# Recognition of a DUF1871 protein by an antibody Fv

The surface covered by this antibody Fv lay on a DUF1871 domain-containing protein from Bacilli. It was mostly helical, with acidic side chains set among small aliphatic and aromatic ones. All structures and outcomes described here are predictions from a structural model and remain unverified by experiment.

Target sequence: MNQMDNIEMNQKCVHLLEQWDPFSYGTDSYSTETADVVAALQNIDDPTTLAKVIQRVYEYSFEQWIPFEQCVAIAYKLIAVKFEAKCII

Starting Fv: VH: EVQLVESGGGLVQPKGSLKLSCAASGFTSDDYIMNWVRQAPGKGLEWVARIRDKSKNYATYYADSVKDRFTISRDDSQSMLYLQMNNLKTEDTAMYYCVRHPAGLNFWLSGGGVQYWGQGTLVTVSA VL: DIQMTQSTSSLSASLGDRVTISCRASQDVRDFLNWYQQKPDGTVKVLIYYASRLDSGVPSRFSGSGSGTDYSLTISNLEQEDIATYFCQQVRISSSTFGGGTKLEIK

A model of the two together, with the target as the first chain:
Amino acid sequence: MNQMDNIEMNQKCVHLLEQWDPFSYGTDSYSTETADVVAALQNIDDPTTLAKVIQRVYEYSFEQWIPFEQCVAIAYKLIAVKFEAKCII
Amino acid sequence: EVQLVESGGGLVQPKGSLKLSCAASGFTSDDYIMNWVRQAPGKGLEWVARIRDKSKNYATYYADSVKDRFTISRDDSQSMLYLQMNNLKTEDTAMYYCVRHPAGLNFWLSGGGVQYWGQGTLVTVSA
Amino acid sequence: DIQMTQSTSSLSASLGDRVTISCRASQDVRDFLNWYQQKPDGTVKVLIYYASRLDSGVPSRFSGSGSGTDYSLTISNLEQEDIATYFCQQVRISSSTFGGGTKLEIK
């Protein structure tokens, strides 16, 4: 995967996470968590593993956990973007 | 380069007050959490107070031992952290450290676990 | 509040040894646990965050392990500069309590 594909992938994933807004605090409230999850996505292909990361990242920041099923749902969307980017040559 | 310098410690009588300051230099953003941690002579580390970053509306938290007597605050425009200490007790005698750490877990980001500690300022509460 | 217990308050070891320092929490801290080194001059440095992640610039002879309520810091190939007191801290909740510390000395 080249540098251009990674930039596009990261931008799409940031947008998905911002719009997710799991605590209803507004889309601008998650820049720290979004950056960490996108960084994790670079090295994680398994949606369940990514969901655990998402849950812990948000739990740390807000001292409130998100039900695992919701984390899995957003993780699948992020992995789908990653697989789409991997197919671009 | 990030540097934290505490000041305002000294000798004070019980029931007295002191205000500690922590001057930060090298800050590049306001998305860090600030804490006060203390260490009584010959004892371990004790977390005292925390103030969250702007994205969390500067929420504050206190150890039970200091709740309602101590107030943490920050002024990001001056890069300052404060601890107002009222109704001081002899058990508040300690070295007080200013501690800065990232607002997020930053598990996968390089440098995400980096914390900065000041050198401390000594508070002695004695009759 | 979550109580943090380091059952060994003092430990002696030889240069080159492998040393393990234990930390137990009164309830599950979900890997939100840091390890700190305090040098004899009072200087404090974070070694490990999130139970097992080495902080930037920390030598690879330090490692963290554990989960749930039981966590460990391991120092392999002990060096003279490792003389210090080591503290664990839970950071799961804002009342971020420390363990009592383990003082490491060289025989």
């Amino acid at each position: 995967m080249n540098q251009m594909d990674n930039i596009e992938m990261n931008q799409k994933c940031v947008h998905l996470l911002e719009q997710w807004d799991p605590f209803s605090y507004g889309t601008d409230s998650y820049s720290t968590e979004t950056a960490d999850v996108v960084a994790a996505l670079q090295n994680i292909d398994d949606p369940t593993t990514l969901a655990k990361v998402i849950q812990r990242v948000y739990e740390y920041s807000f001292e409130q956990w998100i039900p695992f099923e919701q984390c899995v749902a957003i993780a699948y969307k992020l992995i789908a973007v990653k697989f789409e980017a991997k197919c671009i040559i | 380069e990030v540097q934290l310098v505490e000041s305002g410690g000294g000798l004070v009588q019980p029931k007295g007050s002191l205000k500690l300051s922590c001057a930060a230099s090298g800050f590049t953003s306001d998305d860090y959490i600030m804490n006060w941690v203390r260490q009584a002579p010959g004892k371990g580390l004790e977390w005292v107070a925390r103030i969250r970053d702007k994205s969390k509306n500067y929420a504050t938290y206190y150890a039970d031992s200091v709740k309602d007597r101590f107030t943490i605050s920050r002024d990001d425009s001056q890069s300052m952290l404060y601890l107002q200490m009222n109704n001081l007790k002899t058990e508040d005698t300690a070295m007080y450290y200013c501690v800065r750490h990232p607002a997020g877990l930053n598990f996968w980001l390089s440098g995400g676990g980096v914390q900065y500690w000041g050198q401390g300022t000594l508070v002695t509460v004695s009759a | 509040d979550i109580q943090m217990t380091q059952s060994t308050s003092s430990l002696s070891a030889s240069l080159g040894d492998r040393v393990t320092i234990s930390c137990r929490a009164s309830q599950d801290v979900r890997d939100f646990l840091n390890w700190y080194q305090q040098k004899p001059d009072g200087t404090v440095k974070v070694l490990i965050y999130y139970a097992s992640r080495l902080d930037s610039g920390v030598p690879s002879r330090f490692s963290g392990s554990g989960s749930g309520t039981d966590y460990s810091l391991t120092i392999s190939n002990l060096e003279q500069e490792d003389i210090a007191t080591y503290f664990c801290q839970q950071v799961r909740i804002s009342s971020s309590t420390f363990g009592g510390g383990t003082k490491l000395e060289i025989k």

Numbering runs sequentially along each chain, following no antibody convention. H: and L: mark the binder's heavy and light chains, and target residues have no prefix. Each mutant was made from and compared with the baseline, the best design up to that point.

## H:L109→I, L:R30→F and L:Y50→L

In CDR-H3, H:L109 rested against A35, D36 and A39. L:R30 in CDR-L1 formed a salt bridge with E59 and lay along R56 and W65, while L:Y50 in CDR-L2 hydrogen-bonded to R56. Together, the substitutions were predicted to weaken binding greatly. No reliable binding mode emerged. Removing the polar partners of E59 and R56 may have contributed, but the effects could not be separated.

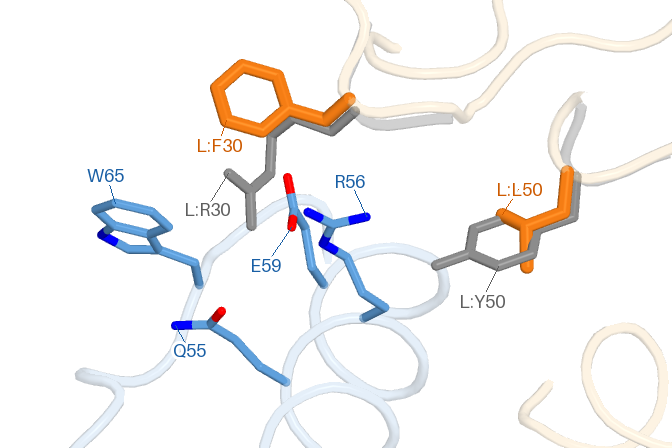
L:R30→F and L:Y50→L, laid onto the earlier pose near Q55, R56, E59 and W65, with old side chains gray, new ones orange and target residues blue. Throughout, dashed lines are the polar contacts of just the one model drawn; the text follows the consensus of the predictions, so the two can differ.

## H:N106→Y

H:N106 in CDR-H3 met the target through a backbone hydrogen bond to D36. With tyrosine here, the modelled association was favored over the baseline. The bond remained, and the ring settled against D36, A39 and A40, probably covering helix surface that the small alanines left accessible. This mutant became the baseline.

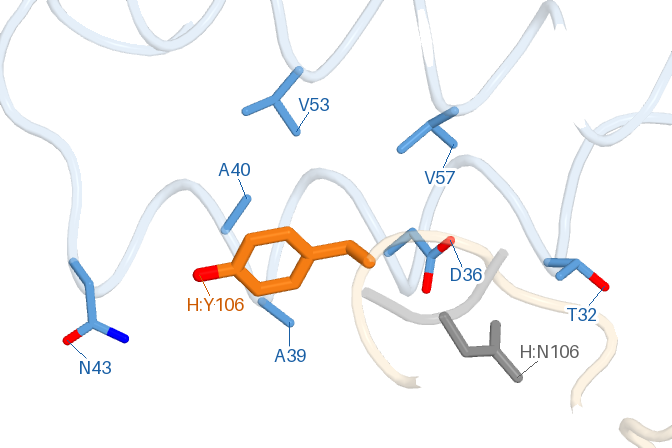
H:N106→Y beside D36, A39 and A40.

## L:S94→D

L:S94 in CDR-L3 hydrogen-bonded to E63 through both backbone and side chain. After the substitution, the modelled interface was plausibly far less stable, and the Fv could not be placed with confidence. A carboxylate in place of the hydroxyl would be expected to repel E63.

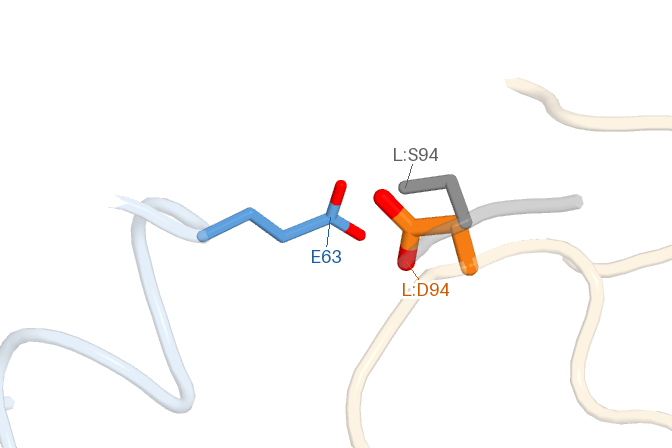
L:S94→D beside E63.

## H:V114→S

H:V114 in CDR-H3 had no persistent contact with the target. With serine, a large gain in affinity was predicted. The new residue also stayed off the target, and H:W108 ceased to lean on Y60. The contacts did not explain the gain, although an effect on loop shape was conceivable. The substitution was carried forward.

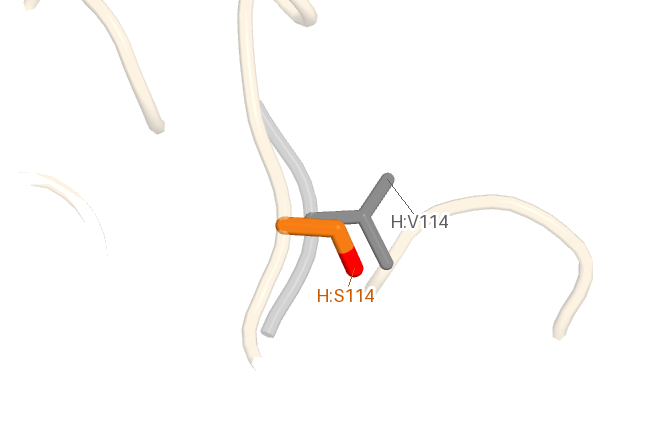
H:V114→S, with no target residue near enough to be drawn.

## H:K56→W, L:R30→Y and L:F32→Y

H:K56 in CDR-H2 paired with E33 and lay against F62. In CDR-L1, L:R30 paired with E59, and L:F32 contacted R56, E59 and Y60. This combination was predicted to weaken binding sharply, leaving no dependable pose. Losing positive charges opposite the glutamates was a likely cause, though no substitution was isolated.

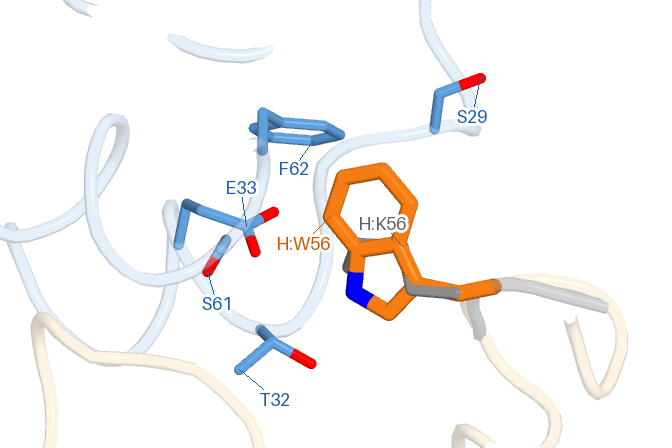
H:K56→W, laid onto the earlier pose near E33, S61 and F62.

## H:L105→Y

H:L105 in CDR-H3 nestled among R56, V57 and Y60, with its backbone bonded to D36. For the tyrosine mutant, the computed association was disfavored relative to the baseline. Tyrosine kept those contacts, but its surroundings changed: L:Y50 no longer rested on R56, H:H101 and H:W108 met Y60, and L:R92 paired with E59. The larger ring perhaps fitted less comfortably than leucine.

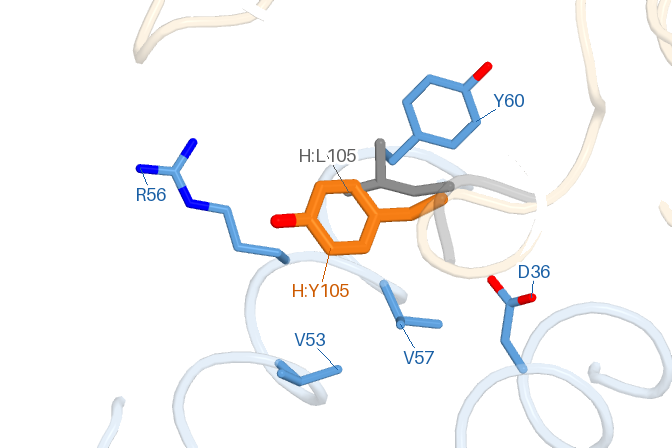
H:L105→Y among D36, R56, V57 and Y60.

## H:Y106→D

H:Y106 covered D36, A39 and A40. With aspartate, the predicted interface was plausibly much less stable. Contact with the alanines vanished, as did the backbone bond from H:F107 to D36, and new links from L:R30 to Q55 and L:R92 to E59 did not compensate. Like the original asparagine, aspartate seemed too short to cover the patch, and it also put negative charge beside D36.

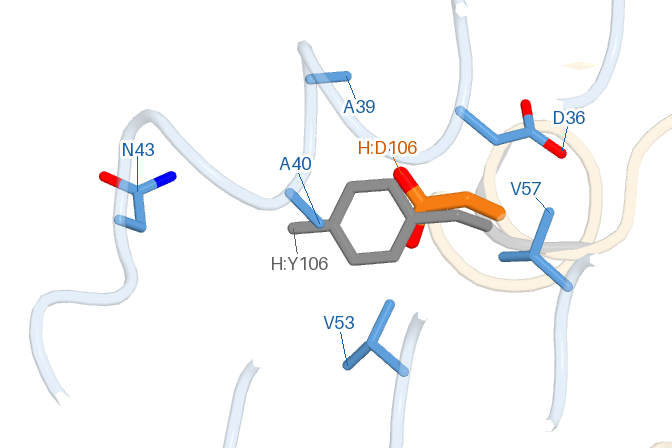
H:Y106→D beside D36, A39 and A40.

## H:K56→R

H:K56 formed its salt bridge with E33 while touching F62. As a result of this substitution, much of the predicted affinity was lost. Arginine retained both interactions, so the contacts offered no explanation. Conserving the charge was evidently insufficient.

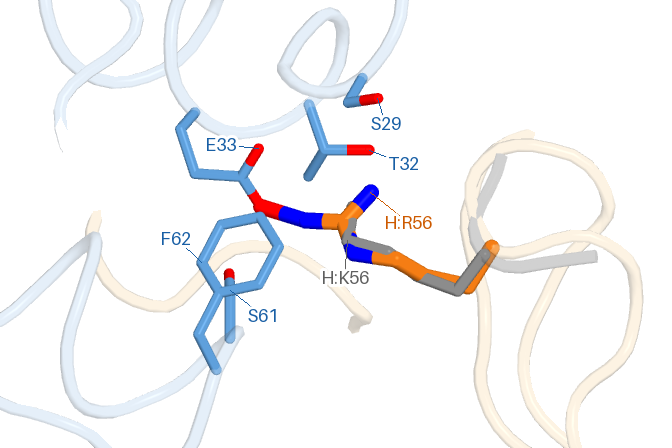
H:K56→R beside E33 and F62.

## H:F107→L

H:F107 in CDR-H3 bonded to D36 through its backbone alone. Leucine here was predicted to weaken binding considerably. The bond survived and H:W108 regained contact with Y60, neither of which accounted for the loss. The phenyl ring may have supported the loop internally.

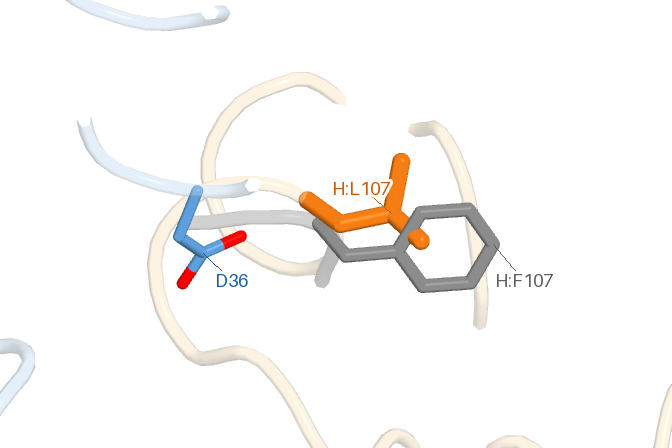
H:F107→L beside D36.

## L:V91→F, L:S94→T and L:S96→L

Within CDR-L3, L:S94 hydrogen-bonded to E63, whereas L:V91 and L:S96 made no lasting target contact in the baseline. The mutant's predicted association was favored over the baseline. L:F91 reached Y60, L:T94 preserved the bonds to E63, and L:L96 stayed clear of the target. H:W108 also met Y60 and L:R92 paired with E59, while L:Y50 loosened from R56. Fuller enclosure of Y60 may have helped, but credit belonged to the set, and all three were carried forward.

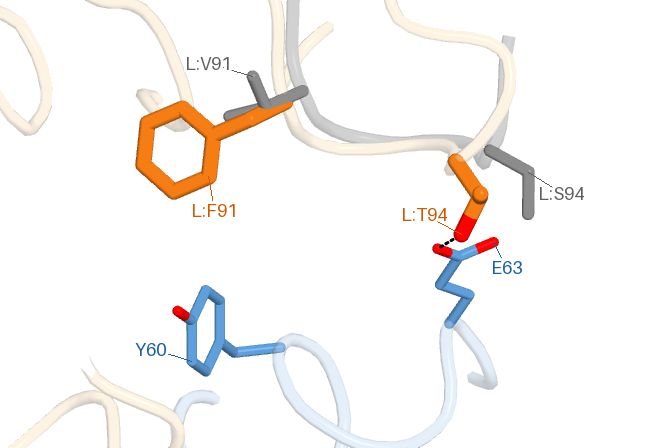
L:S94→T and L:V91→F beside E63 and Y60.

## H:R52→I, H:L105→V and L:D31→S

H:R52 in CDR-H2 hydrogen-bonded to the S61 backbone, H:L105 lay among R56, V57 and Y60, and L:D31 in CDR-L1 only grazed R56. After these substitutions, the computed interface was plausibly far less stable, with no trustworthy pose. Isoleucine could not supply arginine's hydrogen bond and valine had less reach than leucine, so either might have contributed.

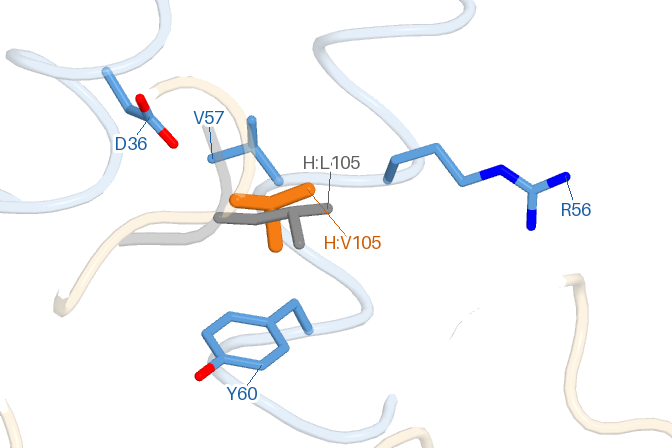
H:L105→V near D36, R56, V57 and Y60.

## H:Y106→N, L:F91→V and L:T94→S

These substitutions restored starting residues where H:Y106 covered A39 and A40, L:F91 touched Y60, and L:T94 bonded to E63. A large loss of affinity was predicted. The alanine and Y60 contacts disappeared, and L:S94 held E63 only through its backbone. The pose shifted, drawing H:L105 off V57 and breaking the backbone bond from L:R30 to R56. The result agreed with the earlier preference for H:Y106, without separating the reversions.

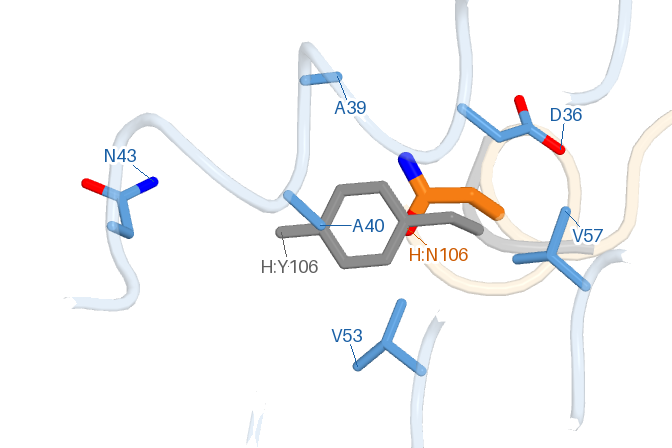
H:Y106→N beside D36, A39 and A40.

## H:P102→F

H:P102 in CDR-H3 made a backbone hydrogen bond to Y60. Phenylalanine was predicted to weaken binding severely. It made no sustained target contact, while H:F107 came to rest on A35, D36 and A39. Proline's rigidity had probably helped hold the loop in position to meet Y60.

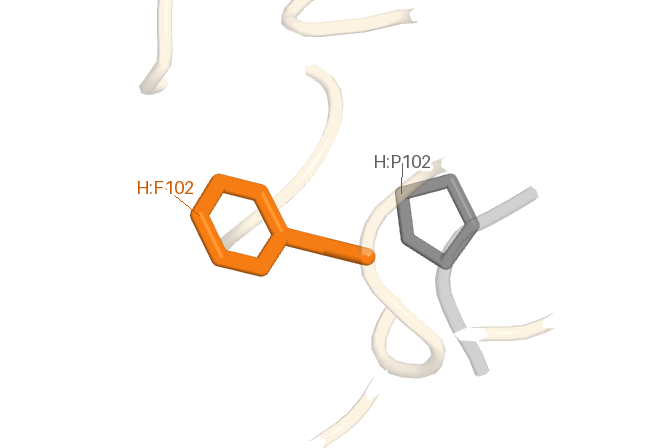
H:P102→F, with no target residue within drawing range.

## H:L105→V, L:Y50→F and L:F91→D

H:L105 touched R56, V57 and Y60, L:Y50 only brushed R56, and L:F91 leaned on Y60. For this mutant, the modelled association was strongly disfavored relative to the baseline. Valine lost R56 and V57, aspartate scarcely reached Y60, and L:F50 remained marginal. L:R30 left R56 for Q55, while L:F32 met R56 and H:I33 met Y60. Thinner nonpolar packing was a reasonable explanation for the combined effect.

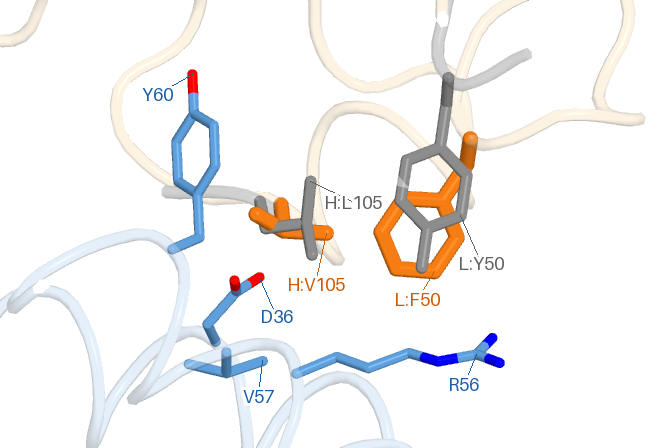
H:L105→V and L:Y50→F near D36, R56, V57 and Y60.

## H:L105→N

H:L105 again started against R56, V57 and Y60. With asparagine, the predicted interface was plausibly far less stable, and no convincing pose was found. An amide, though similar to leucine in size, presumably suited this largely nonpolar niche poorly.

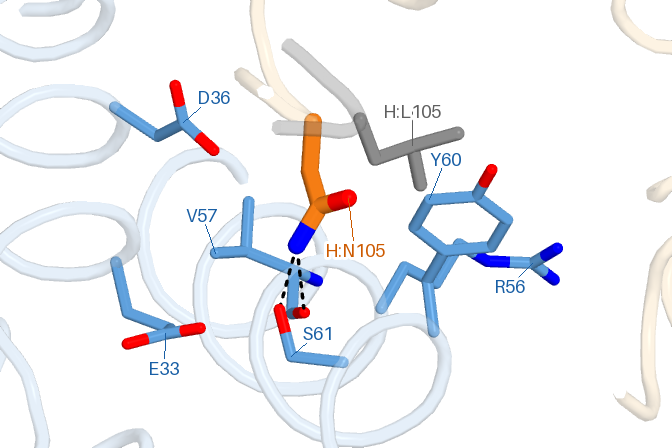
H:L105→N near D36, R56, V57 and Y60.

## The resulting design

The best design carried H:N106→Y, H:V114→S, L:V91→F, L:S94→T and L:S96→L. It was predicted to bind far better than the starting Fv, with a confidently modelled interface.

Final Fv: VH: EVQLVESGGGLVQPKGSLKLSCAASGFTSDDYIMNWVRQAPGKGLEWVARIRDKSKNYATYYADSVKDRFTISRDDSQSMLYLQMNNLKTEDTAMYYCVRHPAGLYFWLSGGGSQYWGQGTLVTVSA VL: DIQMTQSTSSLSASLGDRVTISCRASQDVRDFLNWYQQKPDGTVKVLIYYASRLDSGVPSRFSGSGSGTDYSLTISNLEQEDIATYFCQQFRITSLTFGGGTKLEIK

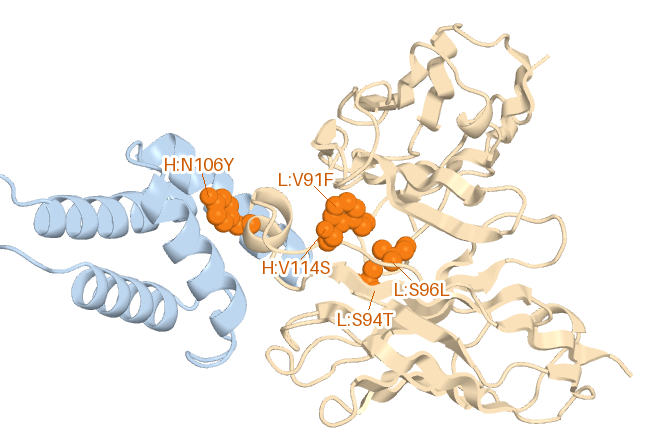
The whole final complex, with the target pale blue, the binder pale orange and the side chains that differ from the start as orange spheres.

## What the target asked of a binder

The predictions favored a nonpolar center: leucine at H:105 against R56, V57 and Y60, and tyrosine at H:106 over A39 and A40. L:F32, L:F91 and H:W108 surrounded Y60, although their separate contributions were untested. The backbone of H:105 to H:107 anchored D36. H:P102, H:F107 and H:S114 were also preferred, possibly for shaping CDR-H3.

Around this center, the favored design answered acids with positive charges or hydrogen-bond donors. H:K56 faced E33, L:R30 and L:R92 faced E59, and H:R50 and the hydroxyl of L:T94 faced E63, while H:R52 held the S61 backbone.

The predictions argued against aspartate beside D36 or E63, a polar or bulkier residue at H:105, and combinations that removed salt bridges. Even conservative exchanges, such as H:K56→R and H:F107→L, were disfavored despite keeping their contacts.